Student: The target is a bacterial RelE/StbE family addiction module toxin, with this sequence: MAKYKLAYLHPAETDILGIVRFHAEQVGPASAREIYRSIREQIGRLQDFPMLGPIHPDPELAALNYRKLVLTKTYVAVYRLIDDTVTIYRVVNGKTDYPKLLK

The starting nanobody is: QVQLVESGGGLVQPGGSLRLSCAASGFRIRWSNMTWVRQAPGKGPEWIAVIDIFGDIRRTDSTKGRFTISRDNAKNTLYLQMTSLKPEDTALYYCAKLILLTFAIEYRGPGTQVTVSS

A model of the two together, with the target as the first chain:
């Protein structure tokens, strides 16, 4: 039984699907399965350990209590913990200017 | 808007076969985890089968391989092929779209009735 609730905004689900499709098309079906599993497993850990991701280093995101969880070498989840709920806002390439997507 | 509409149910004799269809709109089945669930009157829902975004299938043991989930991505339609039907298979059958990462039901259809009677 998980201690915290896990929710996804629609953009976060779209992000994850896009990543999976990219890996399927550009690398292959095994890579798509691996990336999906990795994302699911890492995000799932937040139900037991909601503060696993540190407060986001971007000052504007930090001021709004966003946290960053590294999912893979490439991808990060941007989320918040409010009360008993962990809400995933986006899943993005960590090297992009994704903080502007949350303004 | 997401919509799921089942069809293909009806009255069938024991040993018979039916193919249920679930027409989807508002999303692509190709990139969704989908399931069939049945519910008999006065009983809780019983999970039948799942097909995931990769096309991998998991099925309940209780139907002993008699039911097969499949999809047609071009028609955006999910199927349940039922064979060797028994009276105990009598139930409302509905399809559902599952949340990508948790597999909880996100949307379901109204269902189609299957009645197996001699």
């Amino acid at each position: 039984m998980a201690k915290y609730k896990l929710a996804y905004l629609h953009p976060a689900e779209t992000d994850i699907l896009g990543i999976v499709r990219f890996h399927a098309e550009q690398v292959g079906p095994a890579s798509a399965r691996e990336i999906y599993r990795s994302i699911r497993e890492q995000i799932g850990r937040l139900q037991d350990f909601p503060m696993l991701g540190p407060i986001h280093p971007d000052p504007e995101l930090a001021a709004l209590n966003y946290r960053k969880l590294v999912l893979t070498k490439t991808y990060v989840a941007v989320y918040r913990l409010i009360d008993d709920t962990v809400t995933i806002y986006r899943v993005v390439n960590g090297k992009t200017d994704y903080p502007k997507l949350l303004k | 808007q997401v919509q799921l509409v089942e069809s293909g149910g009806g009255l069938v004799q024991p040993g018979g076969s039916l193919r249920l269809s679930c027409a989807a709109s508002g999303f692509r089945i190709r990139w969704s985890n989908m399931t069939w669930v049945r519910q008999a009157p006065g009983k809780g829902p019983e999970w039948i089968a799942v097909i995931d975004i990769f096309g991998d299938i998991r099925r309940t043991d209780s139907t002993k391989g008699r039911f097969t989930i499949s999809r047609d991505n071009a028609k955006n339609t999910l199927y349940l092929q039922m064979t060797s039907l028994k009276p105990e298979d009598t139930a409302l059958y509905y399809c559902a779209k599952l949340i990508l990462l948790t597999f909880a039901i996100e949307y379901r259809g109204p269902g189609t009735q299957v009645t197996v009677s001699s």

Tutor: Plausible as they may be, the structures and binding effects we discuss are all computed, not measured.

Student: Numbering each chain sequentially, does the nanobody mutation N33D do anything to binding at all?

Tutor: Yes, it is predicted to weaken it greatly. Binder N33, in CDR1, only grazes target Y36, and with aspartate there the complex has no reliable modelled arrangement. A negative charge beside that ring may be costly, but there are no contacts to confirm it. The starting design remains the parent, the best so far, on which the next mutant is built.

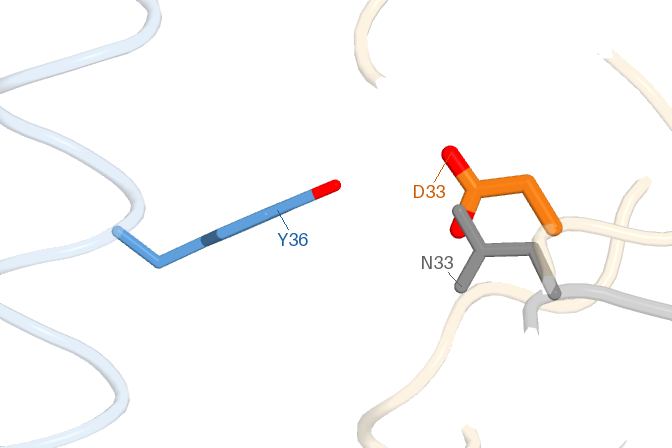
N33D beside target Y36, with the old side chain in gray, the new one in orange and the target in blue. Each close-up shows one of several predicted models, with close polar atoms joined by dashes; a bond that most other predictions lack is treated as absent in the text.

Student: Is binding to the target lower or higher after L101M?

Tutor: Higher, by prediction. In CDR3, L101 rests against target Y8, I16, Y36 and R40, with a backbone hydrogen bond to R40. Methionine keeps all that and adds packing and a backbone hydrogen bond with target E13. Binder I53 loses its contact with target Y36, but binder E106 is no longer near the like charge of E13. The longer, unbranched side chain probably fits this site more easily. This mutant becomes the parent.

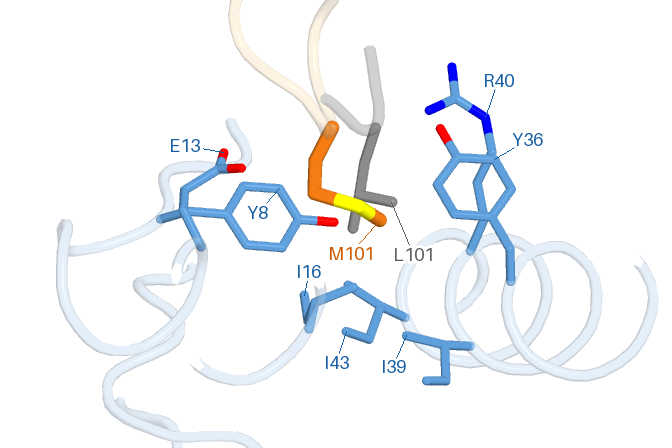
L101M among target Y8, E13, I16, Y36 and R40.

Student: Does R28T give better affinity than the parent has?

Tutor: No, predicted affinity is about equal. Neither arginine nor threonine at this CDR1 position makes a lasting contact with the target, which may be why removing the charge matters so little. The parent keeps R28.

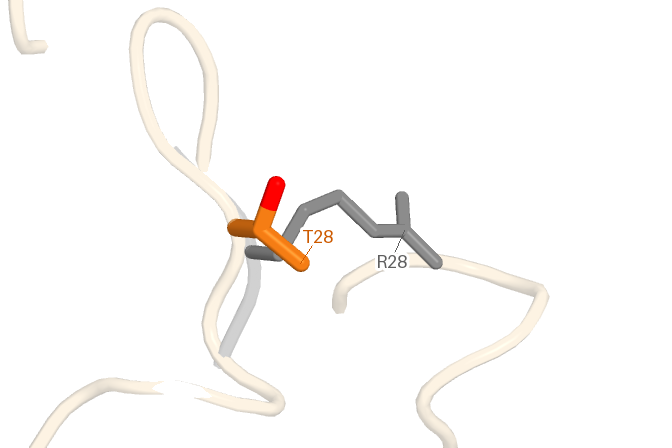
R28T, with no target residue near enough to be drawn.

Student: Does F54D affect binding?

Tutor: Yes, it sharply weakens predicted binding. F54, in CDR2, lies against target V20, A32, R33 and Y36 and has a backbone hydrogen bond to R33. The aspartate mutant yields no trustworthy structure of the complex. I infer that a small, charged group is a poor substitute for a ring on this largely nonpolar patch. F54 stays.

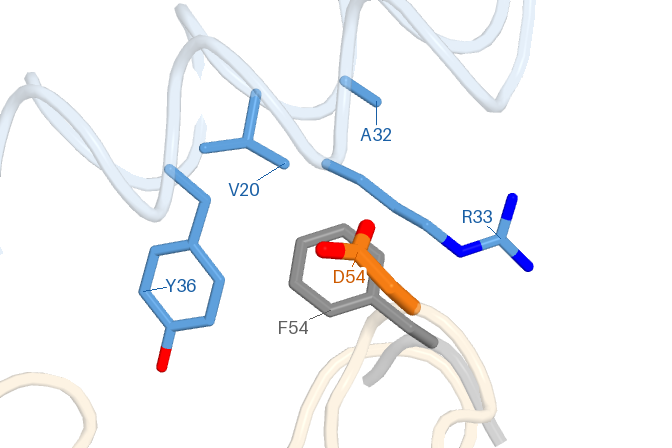
F54D with target V20, A32, R33 and Y36.

Student: Is binding lower or higher after F54W?

Tutor: Lower, in the prediction. Tryptophan touches the same four target residues, but the backbone hydrogen bond to target R33 disappears, as does the one between binder L100 and target Y36. The larger ring may push the two surfaces out of register, so the parent is unchanged.

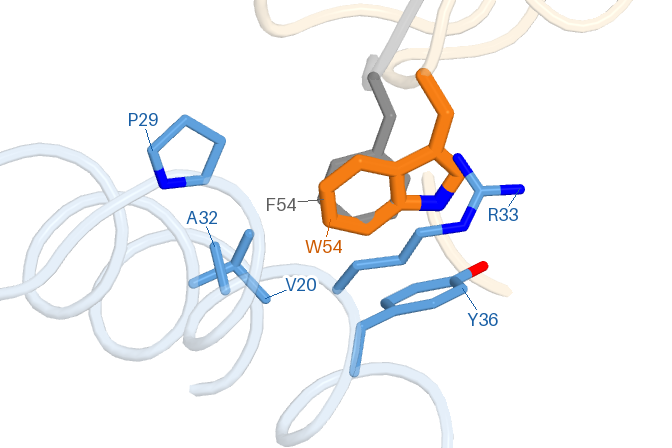
F54W with target V20, P29, A32, R33 and Y36.

Student: Does N33H improve on the parent's affinity?

Tutor: Yes, the computed affinity is better. In the parent, binder N33 has no consistent contact with the target, whereas histidine forms a hydrogen bond to target Y36. Its ring reaches a little farther than asparagine's amide and can donate or accept a hydrogen bond, which probably suits the tyrosine hydroxyl. The new parent carries N33H/L101M.

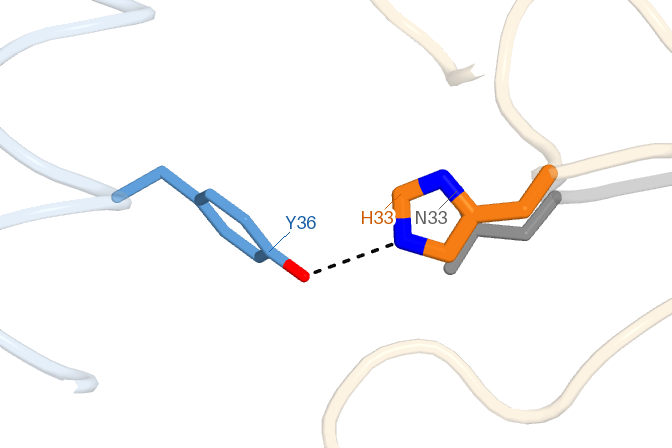
N33H beside target Y36.

Student: Does D56S do anything to binding?

Tutor: Not really, it is predicted to be neutral. D56, in CDR2, forms a salt bridge with target R33, and serine replaces that with a hydrogen bond to the same arginine. A neutral polar partner seems to be enough here, perhaps because water competes for the charged groups anyway. The parent keeps D56.

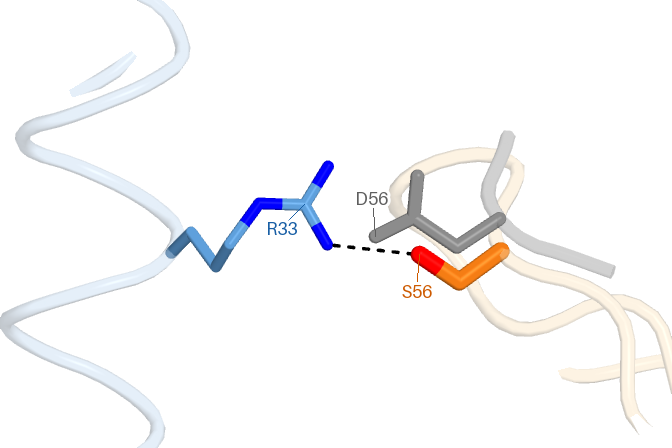
D56S beside target R33.

Student: Where does F54Y leave binding, lower or higher?

Tutor: Much lower, as modelled. Tyrosine still covers target V20, A32, R33 and Y36 and gains a hydrogen bond to the backbone of A32, but the backbone hydrogen bond to R33 is gone. Making room for the hydroxyl may shift the ring or the loop, although that exchange of bonds hardly explains so large a drop. F54 is retained.

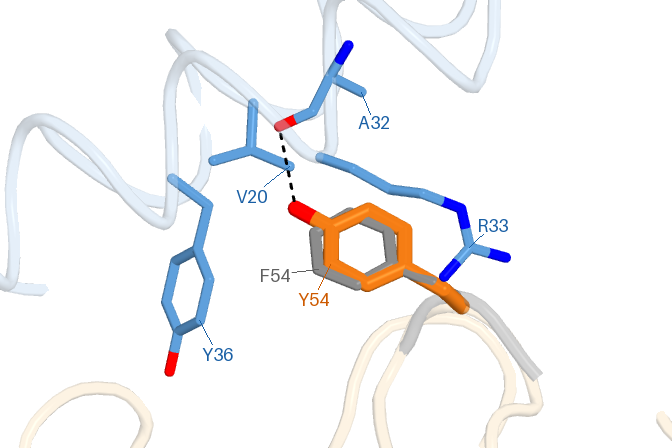
F54Y with target V20, A32, R33 and Y36.

Student: Does M101Y give better affinity than the parent's?

Tutor: No, poorer affinity is expected. Tyrosine reaches target I39 and hydrogen-bonds to the backbone of target Y36, but gives up methionine's packing against E13 and the backbone hydrogen bonds to E13 and R40. Elsewhere, binder I53 meets Y36, binder W31 leaves target A24, and binder E106 comes near the like charge of E13. The rigid ring seems to seat the loop less well. M101 stays.

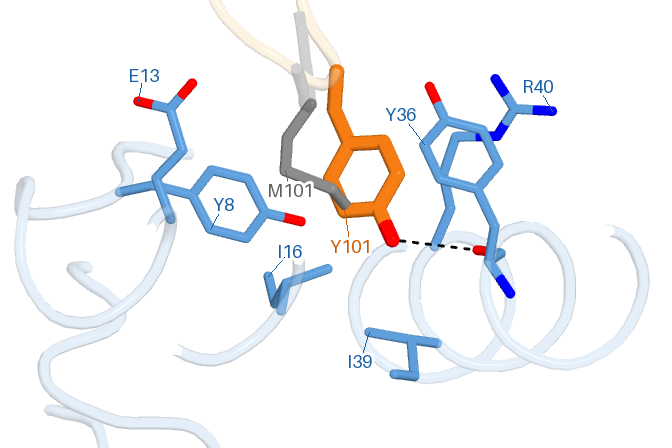
M101Y among target Y8, E13, I16, Y36, I39 and R40.

Student: Does going back to leucine, with M101L, change binding at all?

Tutor: Yes, it weakens predicted binding. Leucine holds on to target Y8, I16, Y36 and R40 and adds I43, but loses both the packing and the backbone hydrogen bond with target E13. Binder E106 again sits near that glutamate. This mirrors L101M and suggests that methionine's advantage persists with binder H33 present. The parent keeps methionine.

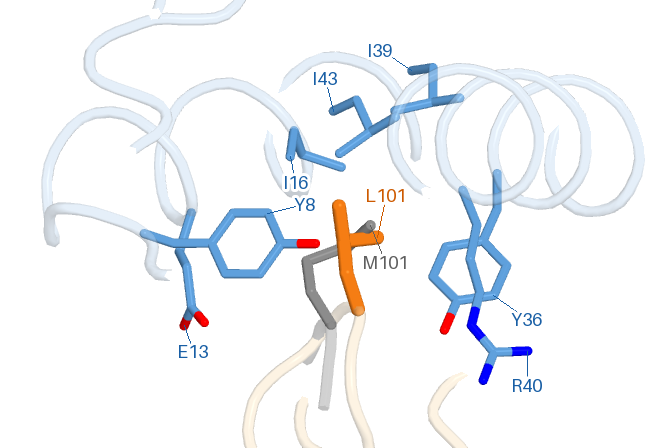
M101L among target Y8, E13, I16, Y36, R40 and I43.

Student: Is binding lower or higher with L100M?

Tutor: It is computed to be lower. L100, in CDR3, nestles against target I16, L17 and Y36, with a backbone hydrogen bond to Y36. Methionine preserves these and also reaches target V20, so the contacts don't explain the loss. Possibly the branched leucine fits more snugly, or has less flexibility to give up on binding. L100 stays.

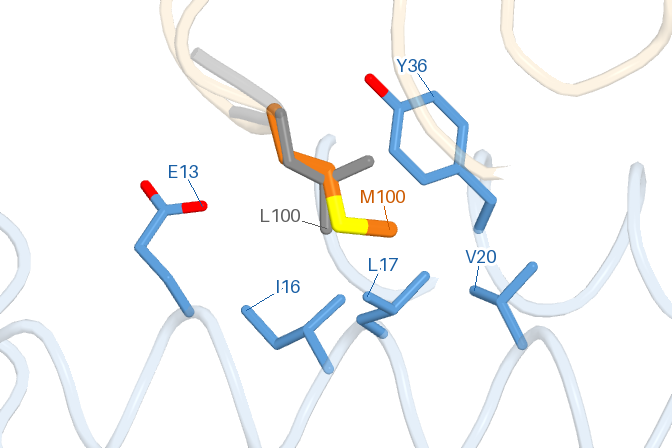
L100M with target E13, I16, L17, V20 and Y36.

Student: Does the M101W mutant have better affinity than the parent?

Tutor: No, its predicted affinity is far poorer. Tryptophan touches only target Y8 and E13, losing I16, Y36, R40 and both backbone hydrogen bonds. The neighbouring binder residue L100 also comes away from target I16 and L17. The double ring is probably too bulky for the site and lifts this part of CDR3 off the target. The mutation is dropped.

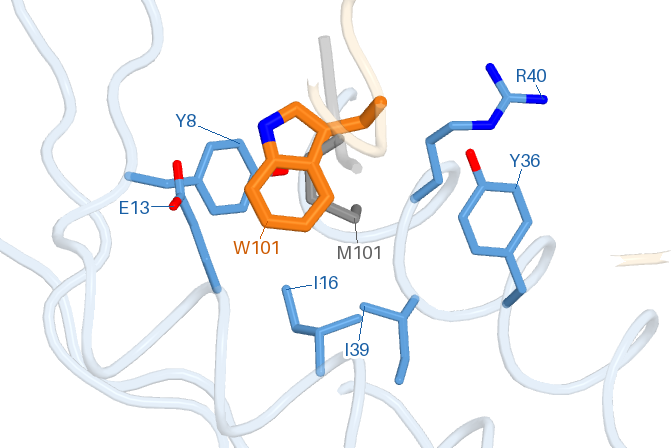
M101W with target Y8, E13, I16, Y36 and R40.

Student: Does F54Q have any effect on binding?

Tutor: Yes, modelled binding is much weaker. Glutamine keeps contact with target R33 and Y36 and hydrogen-bonds to the backbone of A32, but it loses the packing against V20 and A32 and the backbone bond to R33. Binder H33 now leans on target Y36, while binder M101 loses touch with it. A flexible, polar side chain apparently can't replace the flat, nonpolar face of F54, which the parent keeps.

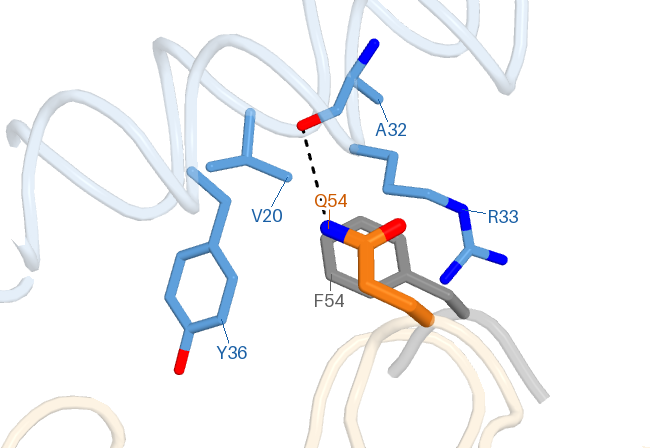
F54Q with target V20, A32, R33 and Y36.

Student: After M101G, is binding lower or higher?

Tutor: Far lower, by prediction. Glycine has no side chain, so all of methionine's packing vanishes and only the backbone hydrogen bond to target R40 survives. Binder W31 also loses target A24. Binder I53 picks up target Y36, and binder L100 gains a backbone hydrogen bond to target E13, but these apparently can't offset an empty site and, probably, a floppier loop. M101 remains.

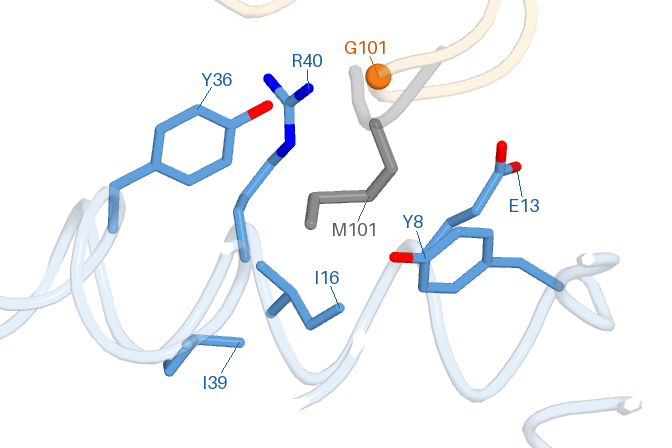
M101G with target Y8, E13, I16, Y36 and R40.

Student: Does W31V raise affinity above the parent's?

Tutor: No, it is expected to be about equal. W31, in CDR1, spreads over target L17, R21 and A24, whereas valine just brushes L17. Meanwhile binder I53 gains contact with target Y36, binder L100 gains target E13, and binder M101 trades its packing against E13 for target I39. Either those adjustments compensate, or the tryptophan contributes less than its size suggests. The parent keeps W31.

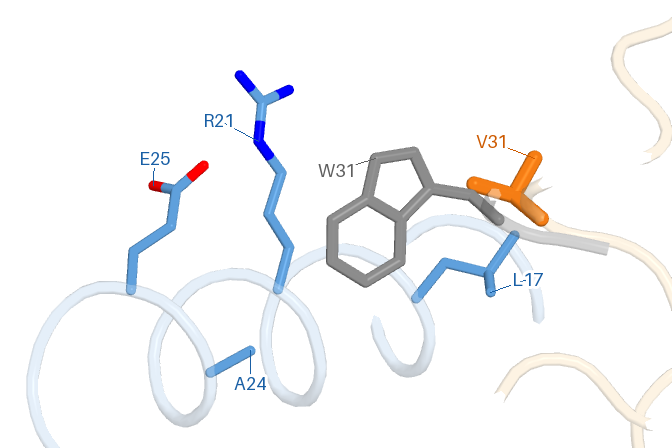
W31V with target L17, R21, A24 and E25.

Student: Does H33Y do anything to binding?

Tutor: Yes, it is predicted to weaken it severely. Like histidine, tyrosine hydrogen-bonds to target Y36, and it also presses against that ring, but binder M101 loses its own contact with Y36. The larger side chain may crowd a target residue that all three binder loops share. A hydrogen bond alone is evidently no guarantee, and H33 stays.

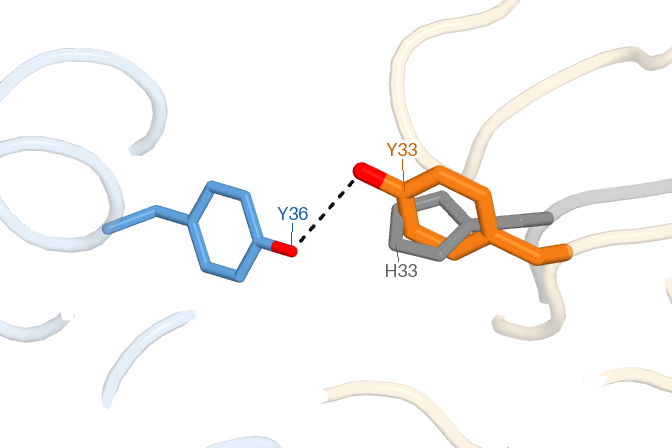
H33Y beside target Y36.

Student: Is binding lower or higher after I99V?

Tutor: Neither, the prediction is essentially the same. I99, in CDR3, makes only glancing contact with target E13, and so does valine. Both are nonpolar and have little to offer a carboxylate, which would explain why trimming one carbon goes unnoticed. The parent is unchanged.

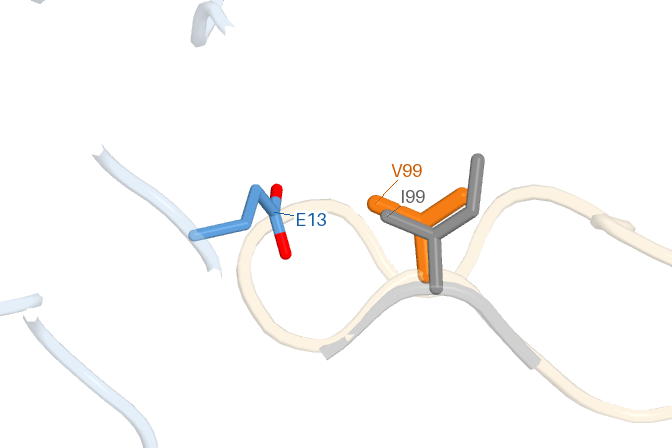
I99V beside target E13.

Student: Does I99S give better affinity than the parent has?

Tutor: Yes, better predicted affinity. Where isoleucine only skims target E13, serine forms a hydrogen bond to it. A small hydroxyl donor is a natural partner for glutamate, and the gain seems to outweigh the return of binder E106 to the vicinity of that same negative charge. This mutation is carried forward.

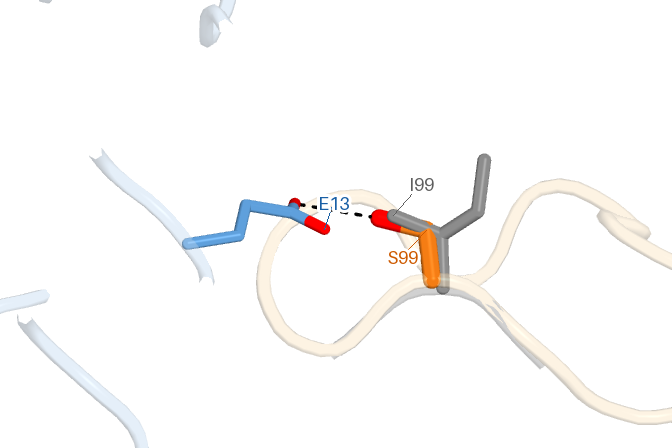
I99S beside target E13.

Student: Which design comes out best overall?

Tutor: The N33H/I99S/L101M mutant. It is predicted to bind far better than the starting nanobody, and its interface is modelled with confidence. Its sequence is: QVQLVESGGGLVQPGGSLRLSCAASGFRIRWSHMTWVRQAPGKGPEWIAVIDIFGDIRRTDSTKGRFTISRDNAKNTLYLQMTSLKPEDTALYYCAKLSLMTFAIEYRGPGTQVTVSS

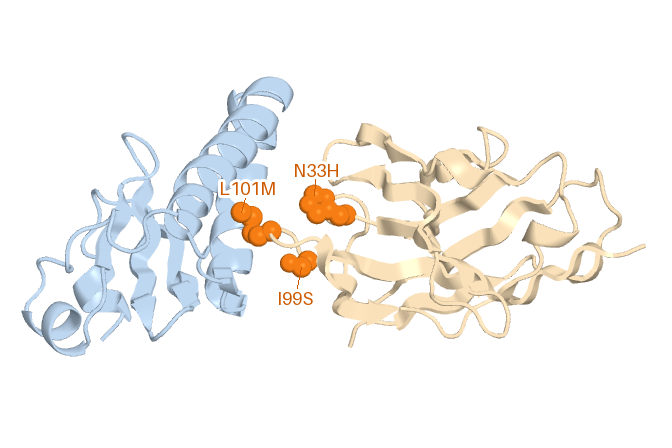
The whole final complex, with the target in pale blue, the binder in pale orange and the side chains of N33H/I99S/L101M as orange spheres.

Student: So what does this target want from a binder?

Tutor: The predictions favor closely fitted nonpolar side chains on a mostly helical surface around target Y36. Binder positions 54, 100 and 101 carry that packing. Position 54 does best with phenylalanine against target V20, A32, R33 and Y36. Position 100 prefers leucine to methionine against target I16, L17 and Y36. Position 101 favors methionine, which spans target Y8, E13, I16, Y36 and R40 while allowing backbone hydrogen bonds to E13 and R40.

Around that core, they favor modestly sized hydrogen-bonding partners: histidine at binder position 33 for target Y36, and serine at 99 for target E13. Binder positions 28, 31 and 56 look more forgiving, though each is judged on a single substitution.

They argue against polar groups or larger rings at binder position 54, aspartate or tyrosine at 33, and aromatic rings, glycine or leucine at 101. An extra contact or hydrogen bond is not enough in itself: in these models, it tends to help when the existing packing and backbone hydrogen bonds of the core stay in place.